A binder for this site must cover a few hydrophobic side chains set among polar loops, where exposed backbone groups need hydrogen-bond partners and arginines and lysines carry positive charge. The target is a Cache domain-containing protein from Rugamonas, possibly shown here as a single domain, and the binder is a helical minibinder of 70 residues. Every structure and binding effect described is a computer prediction, with nothing measured.

Target sequence: MMRRLFLRAALLLAAGGYLHGAGAAEGHATLDEAQAMVRKAAAYLKKNGIDKAVAEVNQPKGQFVDRDLYVTILDGKNINLAHGANQKLVGKDLSEMRDADGTYIARQRNEVLKTKNEGSINYRFLNPVSGKIEPKTMFFTKVDGYVVSCGAYTP

Starting binder: QKEEEKRRKLYEELEDIYEELQQLKSAGSSASSSDREEVKKEIDELRKLAEDDPQVMFLLEMVLQRFGNV

Initially, binder helix 1 runs along target residues 128 to 133, helix 2 meets the target's N-terminal segment, and helix 3 rests on the area around target Met97 and Phe125. Each design edits the incumbent, the best binder so far, and is compared with it.

## Design 1: E15D and Q23Y

With E15D and Q23Y in helix 1, the binder is predicted to bind more weakly. Its Glu15 hydrogen-bonds to the backbone of target Ile133, and its Gln23 touches target Leu11. Aspartate may fall short of that backbone, or tyrosine may be too bulky, but the variant has no reliable pose to settle the question.

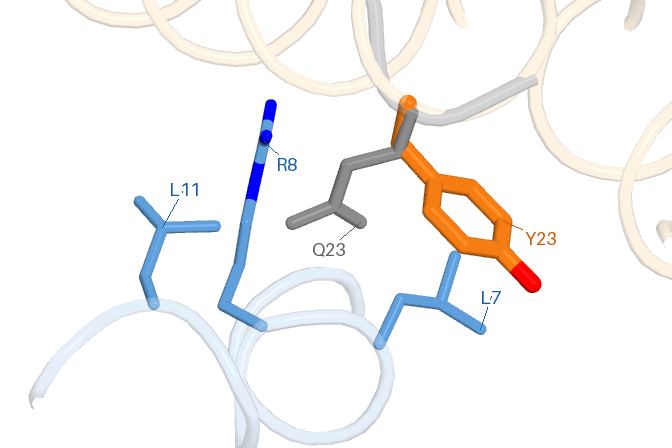
Q23Y near target Leu7, Arg8 and Leu11, with the variant laid onto the earlier design's pose, the old side chain gray, the new one orange and target residues blue. In every panel, a dashed line is a polar contact in that particular model; only those that persist from model to model count as bonds in the text.

## Design 2: Y18Q and F58H

Y18Q and F58H are expected to make a weaker binder. Binder Tyr18 lies along the target loop from Pro128 to Gly131, while Phe58, in helix 3, contacts target His83, Leu89, Met97 and Phe125. Both replacements are more polar and may suit these surfaces less well, though the new placement is uncertain.

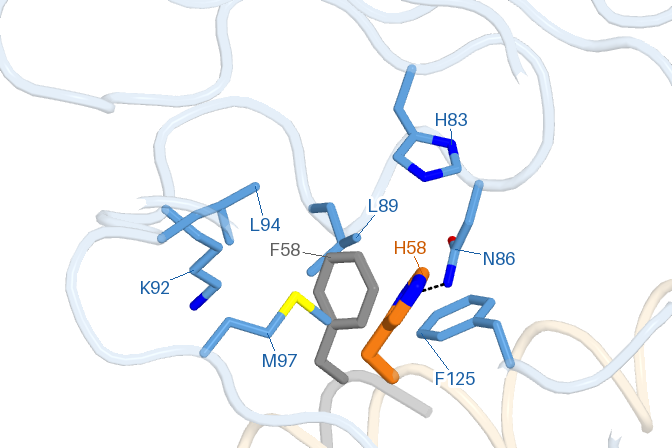
F58H among target His83, Leu89, Met97 and Phe125.

## Design 3: E20D and D35N

The pair E20D and D35N is predicted to bind more weakly. Binder Glu20 only grazes target Leu7 and Arg8, and Asp35, in helix 2, has no lasting partner. The variant cannot be placed confidently, and the old contacts do not explain the loss.

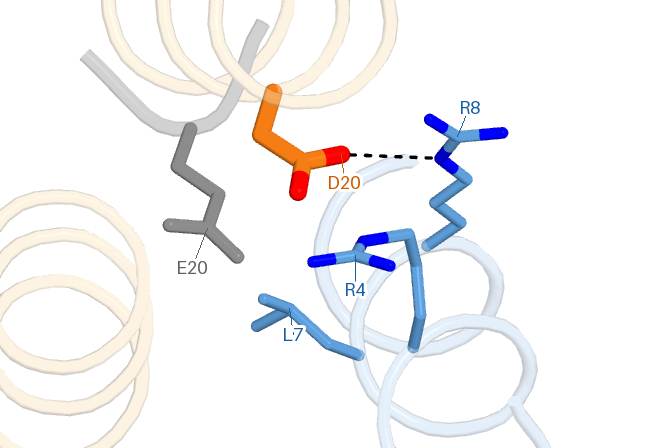
E20D beside target Arg4, Leu7 and Arg8.

## Design 4: E20Q and M62Q

Combining E20Q with M62Q gives what is expected to be a weaker binder. The first edit removes a charge at the interface's edge. The second puts an amide where binder Met62, in helix 3, packs against target Phe125 and Pro128. Lost nonpolar contact is a plausible cause, but no dependable pose confirms it.

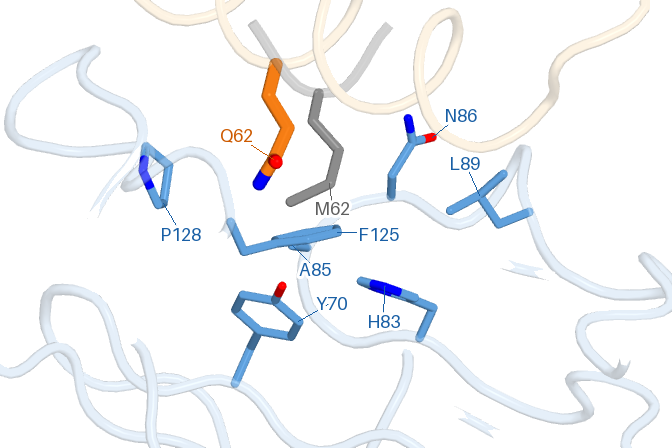
M62Q near target Tyr70, Phe125 and Pro128.

## Design 5: E42D and M62L

Predicted binding is weaker with E42D and M62L. Binder Glu42, in helix 2, leans on target Arg4, and aspartate has less reach. Leucine keeps position 62 hydrophobic, but its branched shape may fit against target Phe125 less well than flexible methionine. With the pose unresolved, either edit could be responsible.

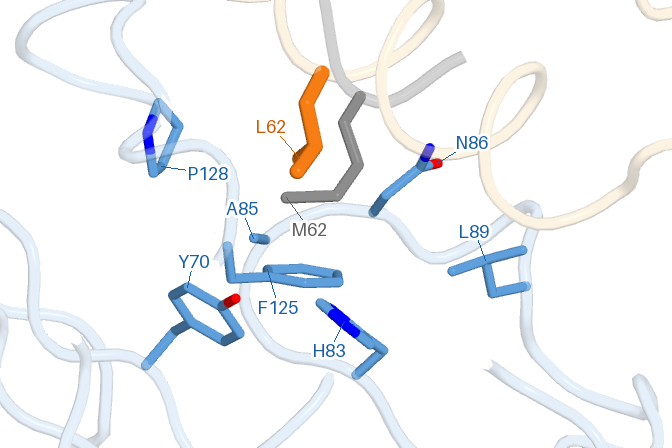
M62L near target Ala85, Phe125 and Pro128.

## Design 6: M62R

M62R alone is predicted to bind more weakly, so this loss belongs to position 62. No trustworthy pose emerges. The surface of target Phe125 and Pro128 probably favors methionine's slender, nonpolar chain over a long, charged one that is costly to bury.

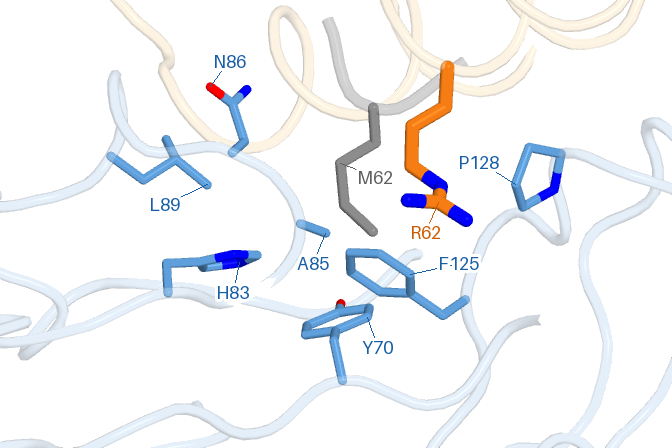
M62R near target His83, Phe125 and Pro128.

## Design 7: Y18I and Q23I

A binder carrying Y18I and Q23I is expected to be weaker. Isoleucine at 18 offers neither tyrosine's flat ring nor its hydrogen bonds to the backbone of target Pro128 and Val129. At 23 it replaces the glutamine next to target Leu11. The variant's position is unclear, and the two effects cannot be separated.

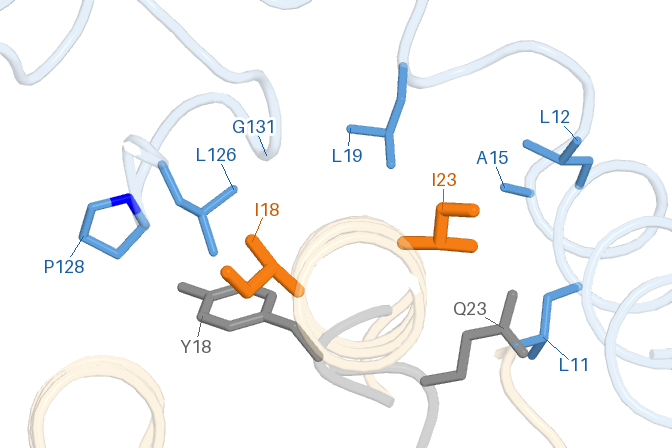
Y18I and Q23I with target Leu11, Leu12, Pro128 and Gly131.

## Design 8: Y18F and Q55T

With Y18F and Q55T, the design is predicted to bind more tightly. Binder Phe18 gives up tyrosine's hydrogen bonds but lays its ring on target Pro128, Ser130 and Gly131. In helix 3, Thr55 keeps glutamine's contact with target Met97 and its bond to the Arg98 backbone, and also reaches Phe125. Binder Arg66 gains a hydrogen bond to the backbone of target Pro128. Closer packing at either edited position could explain the gain, and both edits enter the incumbent.

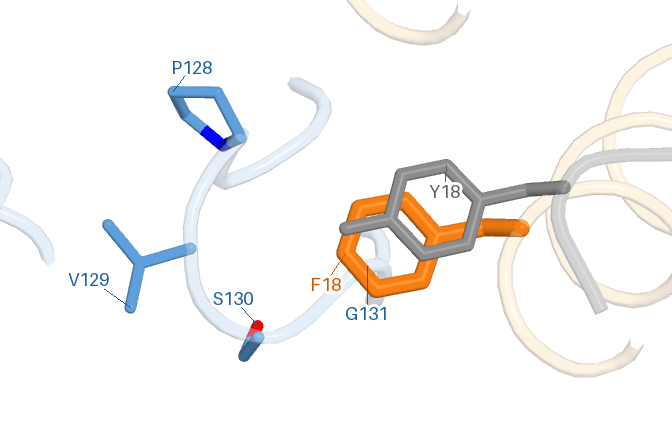
Y18F against target Pro128, Val129, Ser130 and Gly131.

## Design 9: E15I and E45F

E15I together with E45F is expected to yield a weaker binder. Binder Glu15 contacts target Lys132 and bonds to the Ile133 backbone, while Glu45, in helix 2, forms a salt bridge with target Arg3. Hydrophobic side chains cannot supply such polar interactions, a likely cost, although the new pose is undetermined.

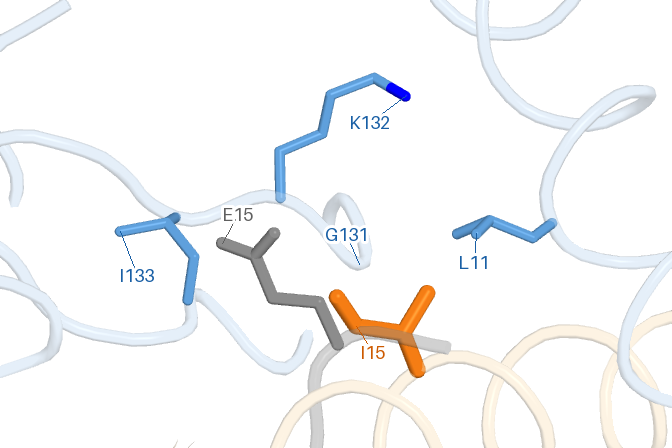
E15I beside target Gly131, Lys132 and Ile133.

## Design 10: L59F

The single edit L59F, in helix 3, is predicted to bind much more tightly. Leucine touches target Phe125 and Leu126; phenylalanine keeps these and extends to Ala100 and Ile133, apparently filling hydrophobic space left open before. Nearby, binder Met62 picks up target Ala85, and binder Arg7 no longer sits close to the like charge of target Arg98. L59F is carried forward.

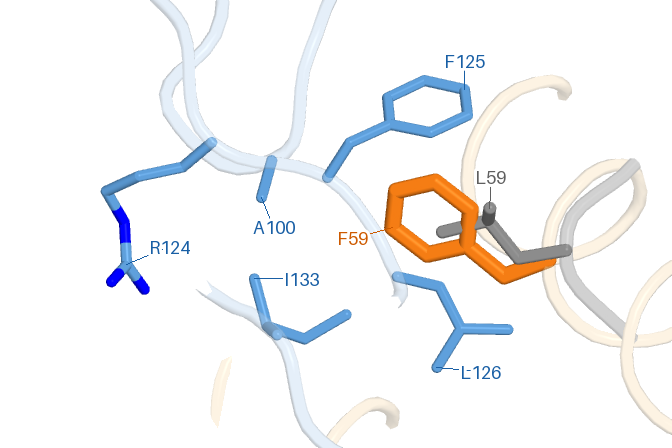
L59F among target Ala100, Phe125, Leu126 and Ile133.

## Design 11: P54I and R66F

P54I and R66F are expected to make a far weaker binder. Binder Pro54 hardly meets target Met97, but may help shape the start of helix 3. Binder Arg66 rests on target Val129 and bonds to the Pro128 backbone, which a phenylalanine side chain cannot do. Either loss might matter, and the model offers no firm pose.

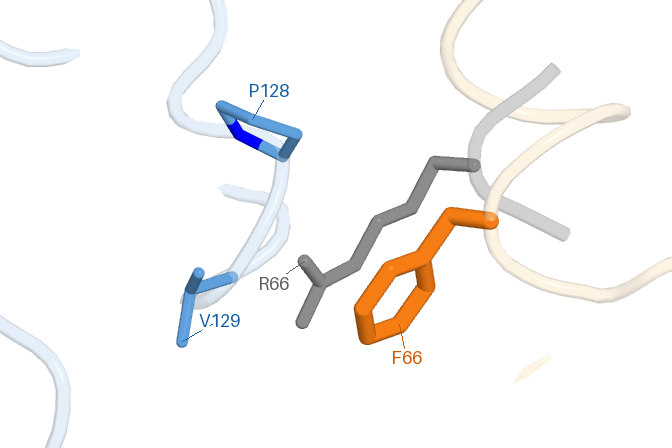
R66F beside target Pro128 and Val129.

## Design 12: L14F and E19I

Predicted binding is much weaker after L14F and E19I in helix 1. Binder Leu14 only brushes target Leu126, as Glu19 does target Arg8. These faint contacts do not explain so large a drop, and the variant has no convincing placement. The larger ring might disturb the binder's own packing.

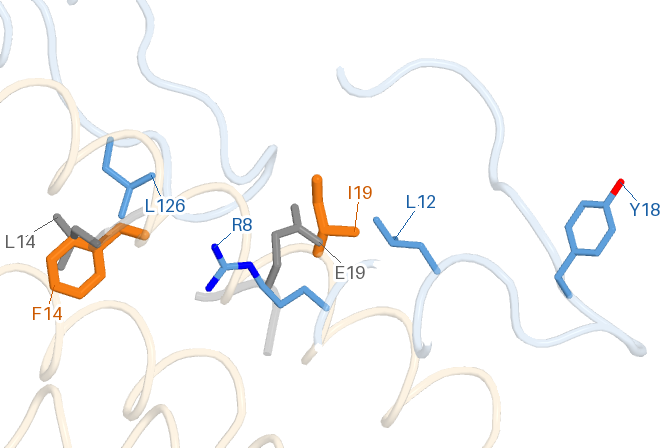
E19I and L14F with target Arg8, Leu12, Tyr18 and Leu126.

## Design 13: F58A

F58A is predicted to bind about as tightly as the incumbent. Alanine keeps the contact with target Leu89 and the main-chain hydrogen bond to Asn86, but loses His83, Met97 and Phe125. The ring evidently contributes less than its broad footprint suggests. The incumbent retains Phe58.

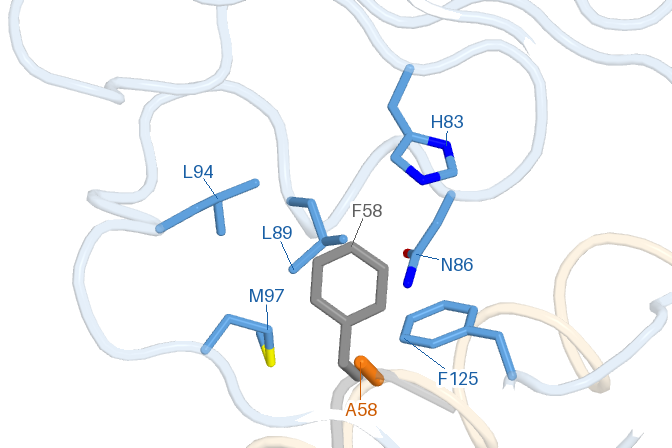
F58A among target His83, Asn86, Leu89, Met97 and Phe125.

## Design 14: Y11L and E20D

Y11L with E20D, both in helix 1, is expected to be a stronger binder. Binder Leu11 packs against target Ala100 and Ile133 as tyrosine did, without the hydrogen bond to Ala100. Binder Asp20 preserves the salt bridge that Glu20 makes with target Arg4 in the incumbent. Elsewhere, binder Phe58 gains target Leu94, while binder Arg7 returns near target Arg98. These shifts do not clearly explain the gain. Both edits are kept, although E20D was also part of a pair predicted to be weaker in design 3.

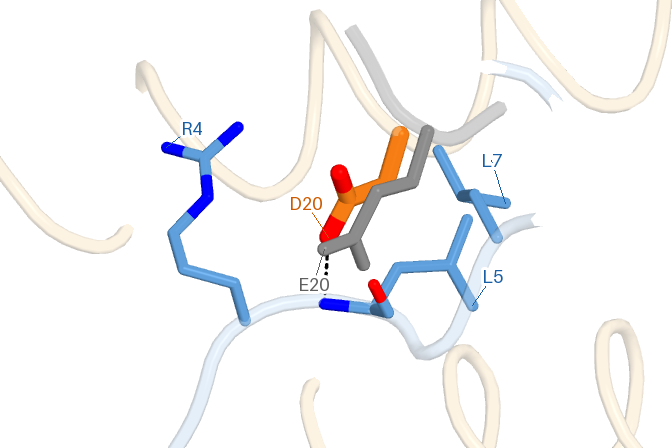
E20D beside target Arg4, Leu5 and Leu7.

## Design 15: R8K and P54M

R8K and P54M leave predicted binding essentially unchanged. Binder position 8 has no steady partner with either side chain. Binder Met54 reaches target Met97, but neighboring Thr55 loses that same contact, so one may simply substitute for the other. Neither edit is adopted.

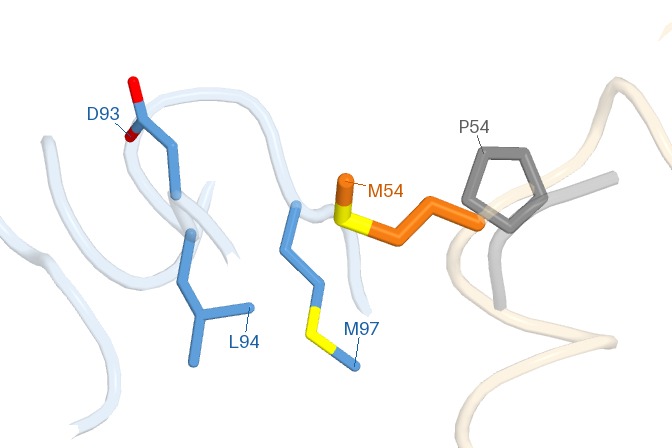
P54M near target Asp93, Leu94 and Met97.

## Design 16: F18H

With F18H, the binder is expected to be about as strong as before. Histidine packs only on target Gly131, giving up phenylalanine's packing on Pro128 and Ser130, but hydrogen-bonds to the backbone of Pro128 and Gly131. A polar ring seems able to trade packing for bonds to this loop. Phe18 stays.

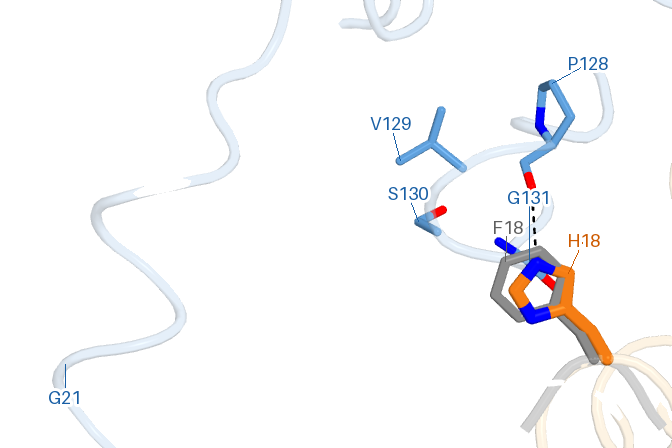
F18H against target Pro128, Val129, Ser130 and Gly131.

## Design 17: F18M

F18M is predicted to bind far more weakly. Methionine still touches target Pro128 and Gly131 but loses Ser130, and binder Thr55 comes away from target Met97 and Asp99. Since histidine is tolerated here, the loop appears to want a flat, rigid ring more than hydrophobicity alone.

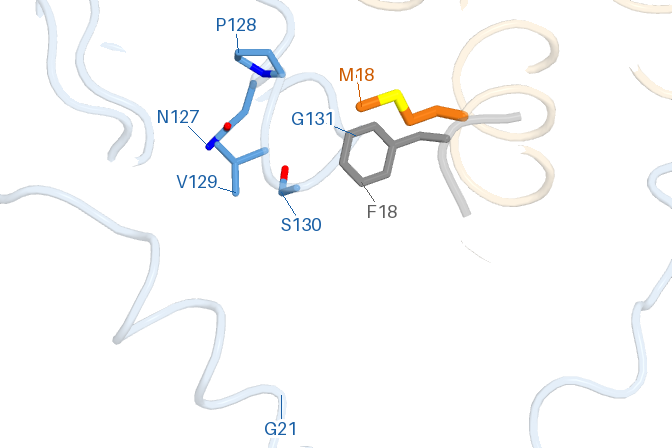
F18M against target Pro128, Ser130 and Gly131.

## Design 18: D35I and M62Q

The expected result of D35I and M62Q is a much weaker binder. Binder position 35 moves from target Phe6 and Leu7 to Ala10 and Leu11. Binder Met62 nestles among target Tyr70, Ala85, Asn86, Phe125, Leu126 and Pro128, whereas glutamine only skims this pocket. That lost packing is the likelier cause and agrees with the other edits at 62, though D35I may contribute.

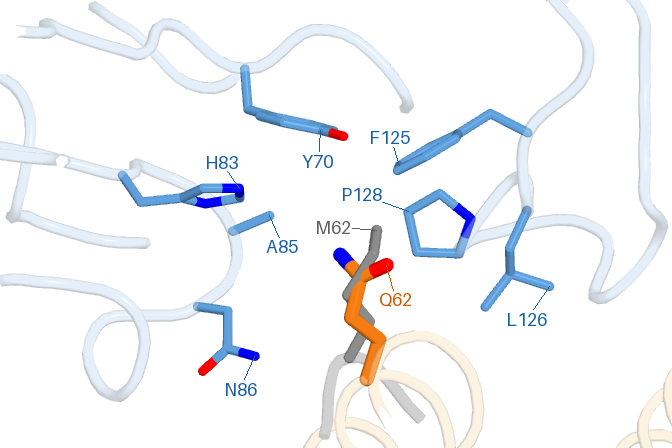
M62Q among target Tyr70, Ala85, Asn86, Phe125 and Pro128.

## Design 19: T55Q and F58Q

With T55Q and F58Q, the design is predicted to bind much more weakly, and its pose shifts. Binder Gln55 leaves target Met97 and moves its hydrogen bond from the Arg98 backbone to that of Asp99. Binder Gln58 bonds to the target Arg98 backbone instead, losing packing on His83, Leu89 and Leu94. Helix 1 also loses its bond to target Ile133. Since alanine is tolerated at 58, the new amides probably do more harm than the missing ring, perhaps by drawing the binder out of place.

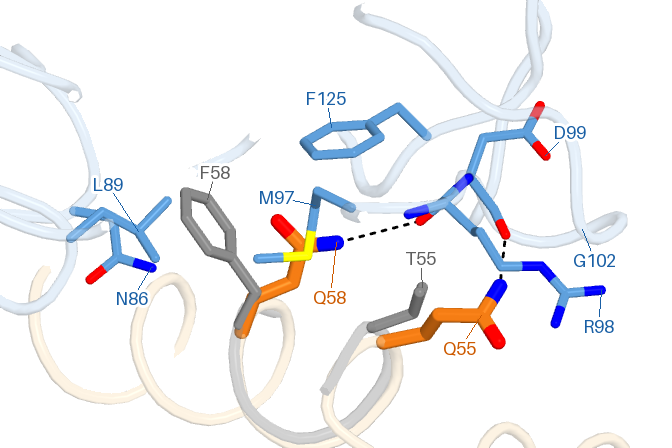
F58Q and T55Q with target Asn86, Met97, Arg98, Asp99 and Phe125.

## The final binder

The best binder is design 14, which carries Y11L, Y18F, E20D, Q55T and L59F. It is predicted to bind far more tightly than the starting design, and its interface is modelled with confidence.

Final binder: QKEEEKRRKLLEELEDIFEDLQQLKSAGSSASSSDREEVKKEIDELRKLAEDDPTVMFFLEMVLQRFGNV

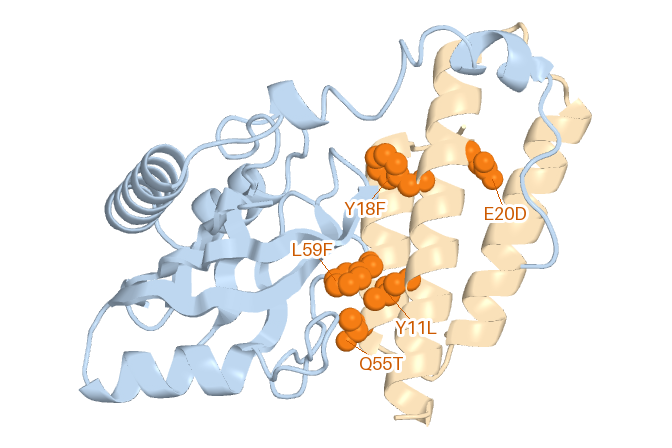
The whole final complex, with the target pale blue, the binder pale orange and the side chains that differ from the start as orange spheres.

## What this target wants

The predictions favor well-fitted hydrophobic packing from helix 3 around target Phe125. Binder position 59 does best with phenylalanine, which spans target Ala100 to Ile133 and gives the clearest gain from a single edit. Position 62 favors methionine in the pocket by target Tyr70 and Pro128. In helix 1, position 18 wants an aromatic ring against the target's 128 to 131 loop, with phenylalanine and histidine performing alike.

Compact side chains at binder positions 11 and 55, leucine and threonine, are also favored, though each arrived with another edit. The same caution applies to keeping binder Glu15 and Arg66, which hydrogen-bond to the target backbone, and the acidic residues facing target Arg3, Arg4 and Lys132.

The predictions argue against arginine at binder position 62 and methionine at 18. Less directly, they discourage glutamine or leucine at 62, polar side chains at 58 even though alanine suffices there, and swapping charged residues at the rim for hydrophobic ones.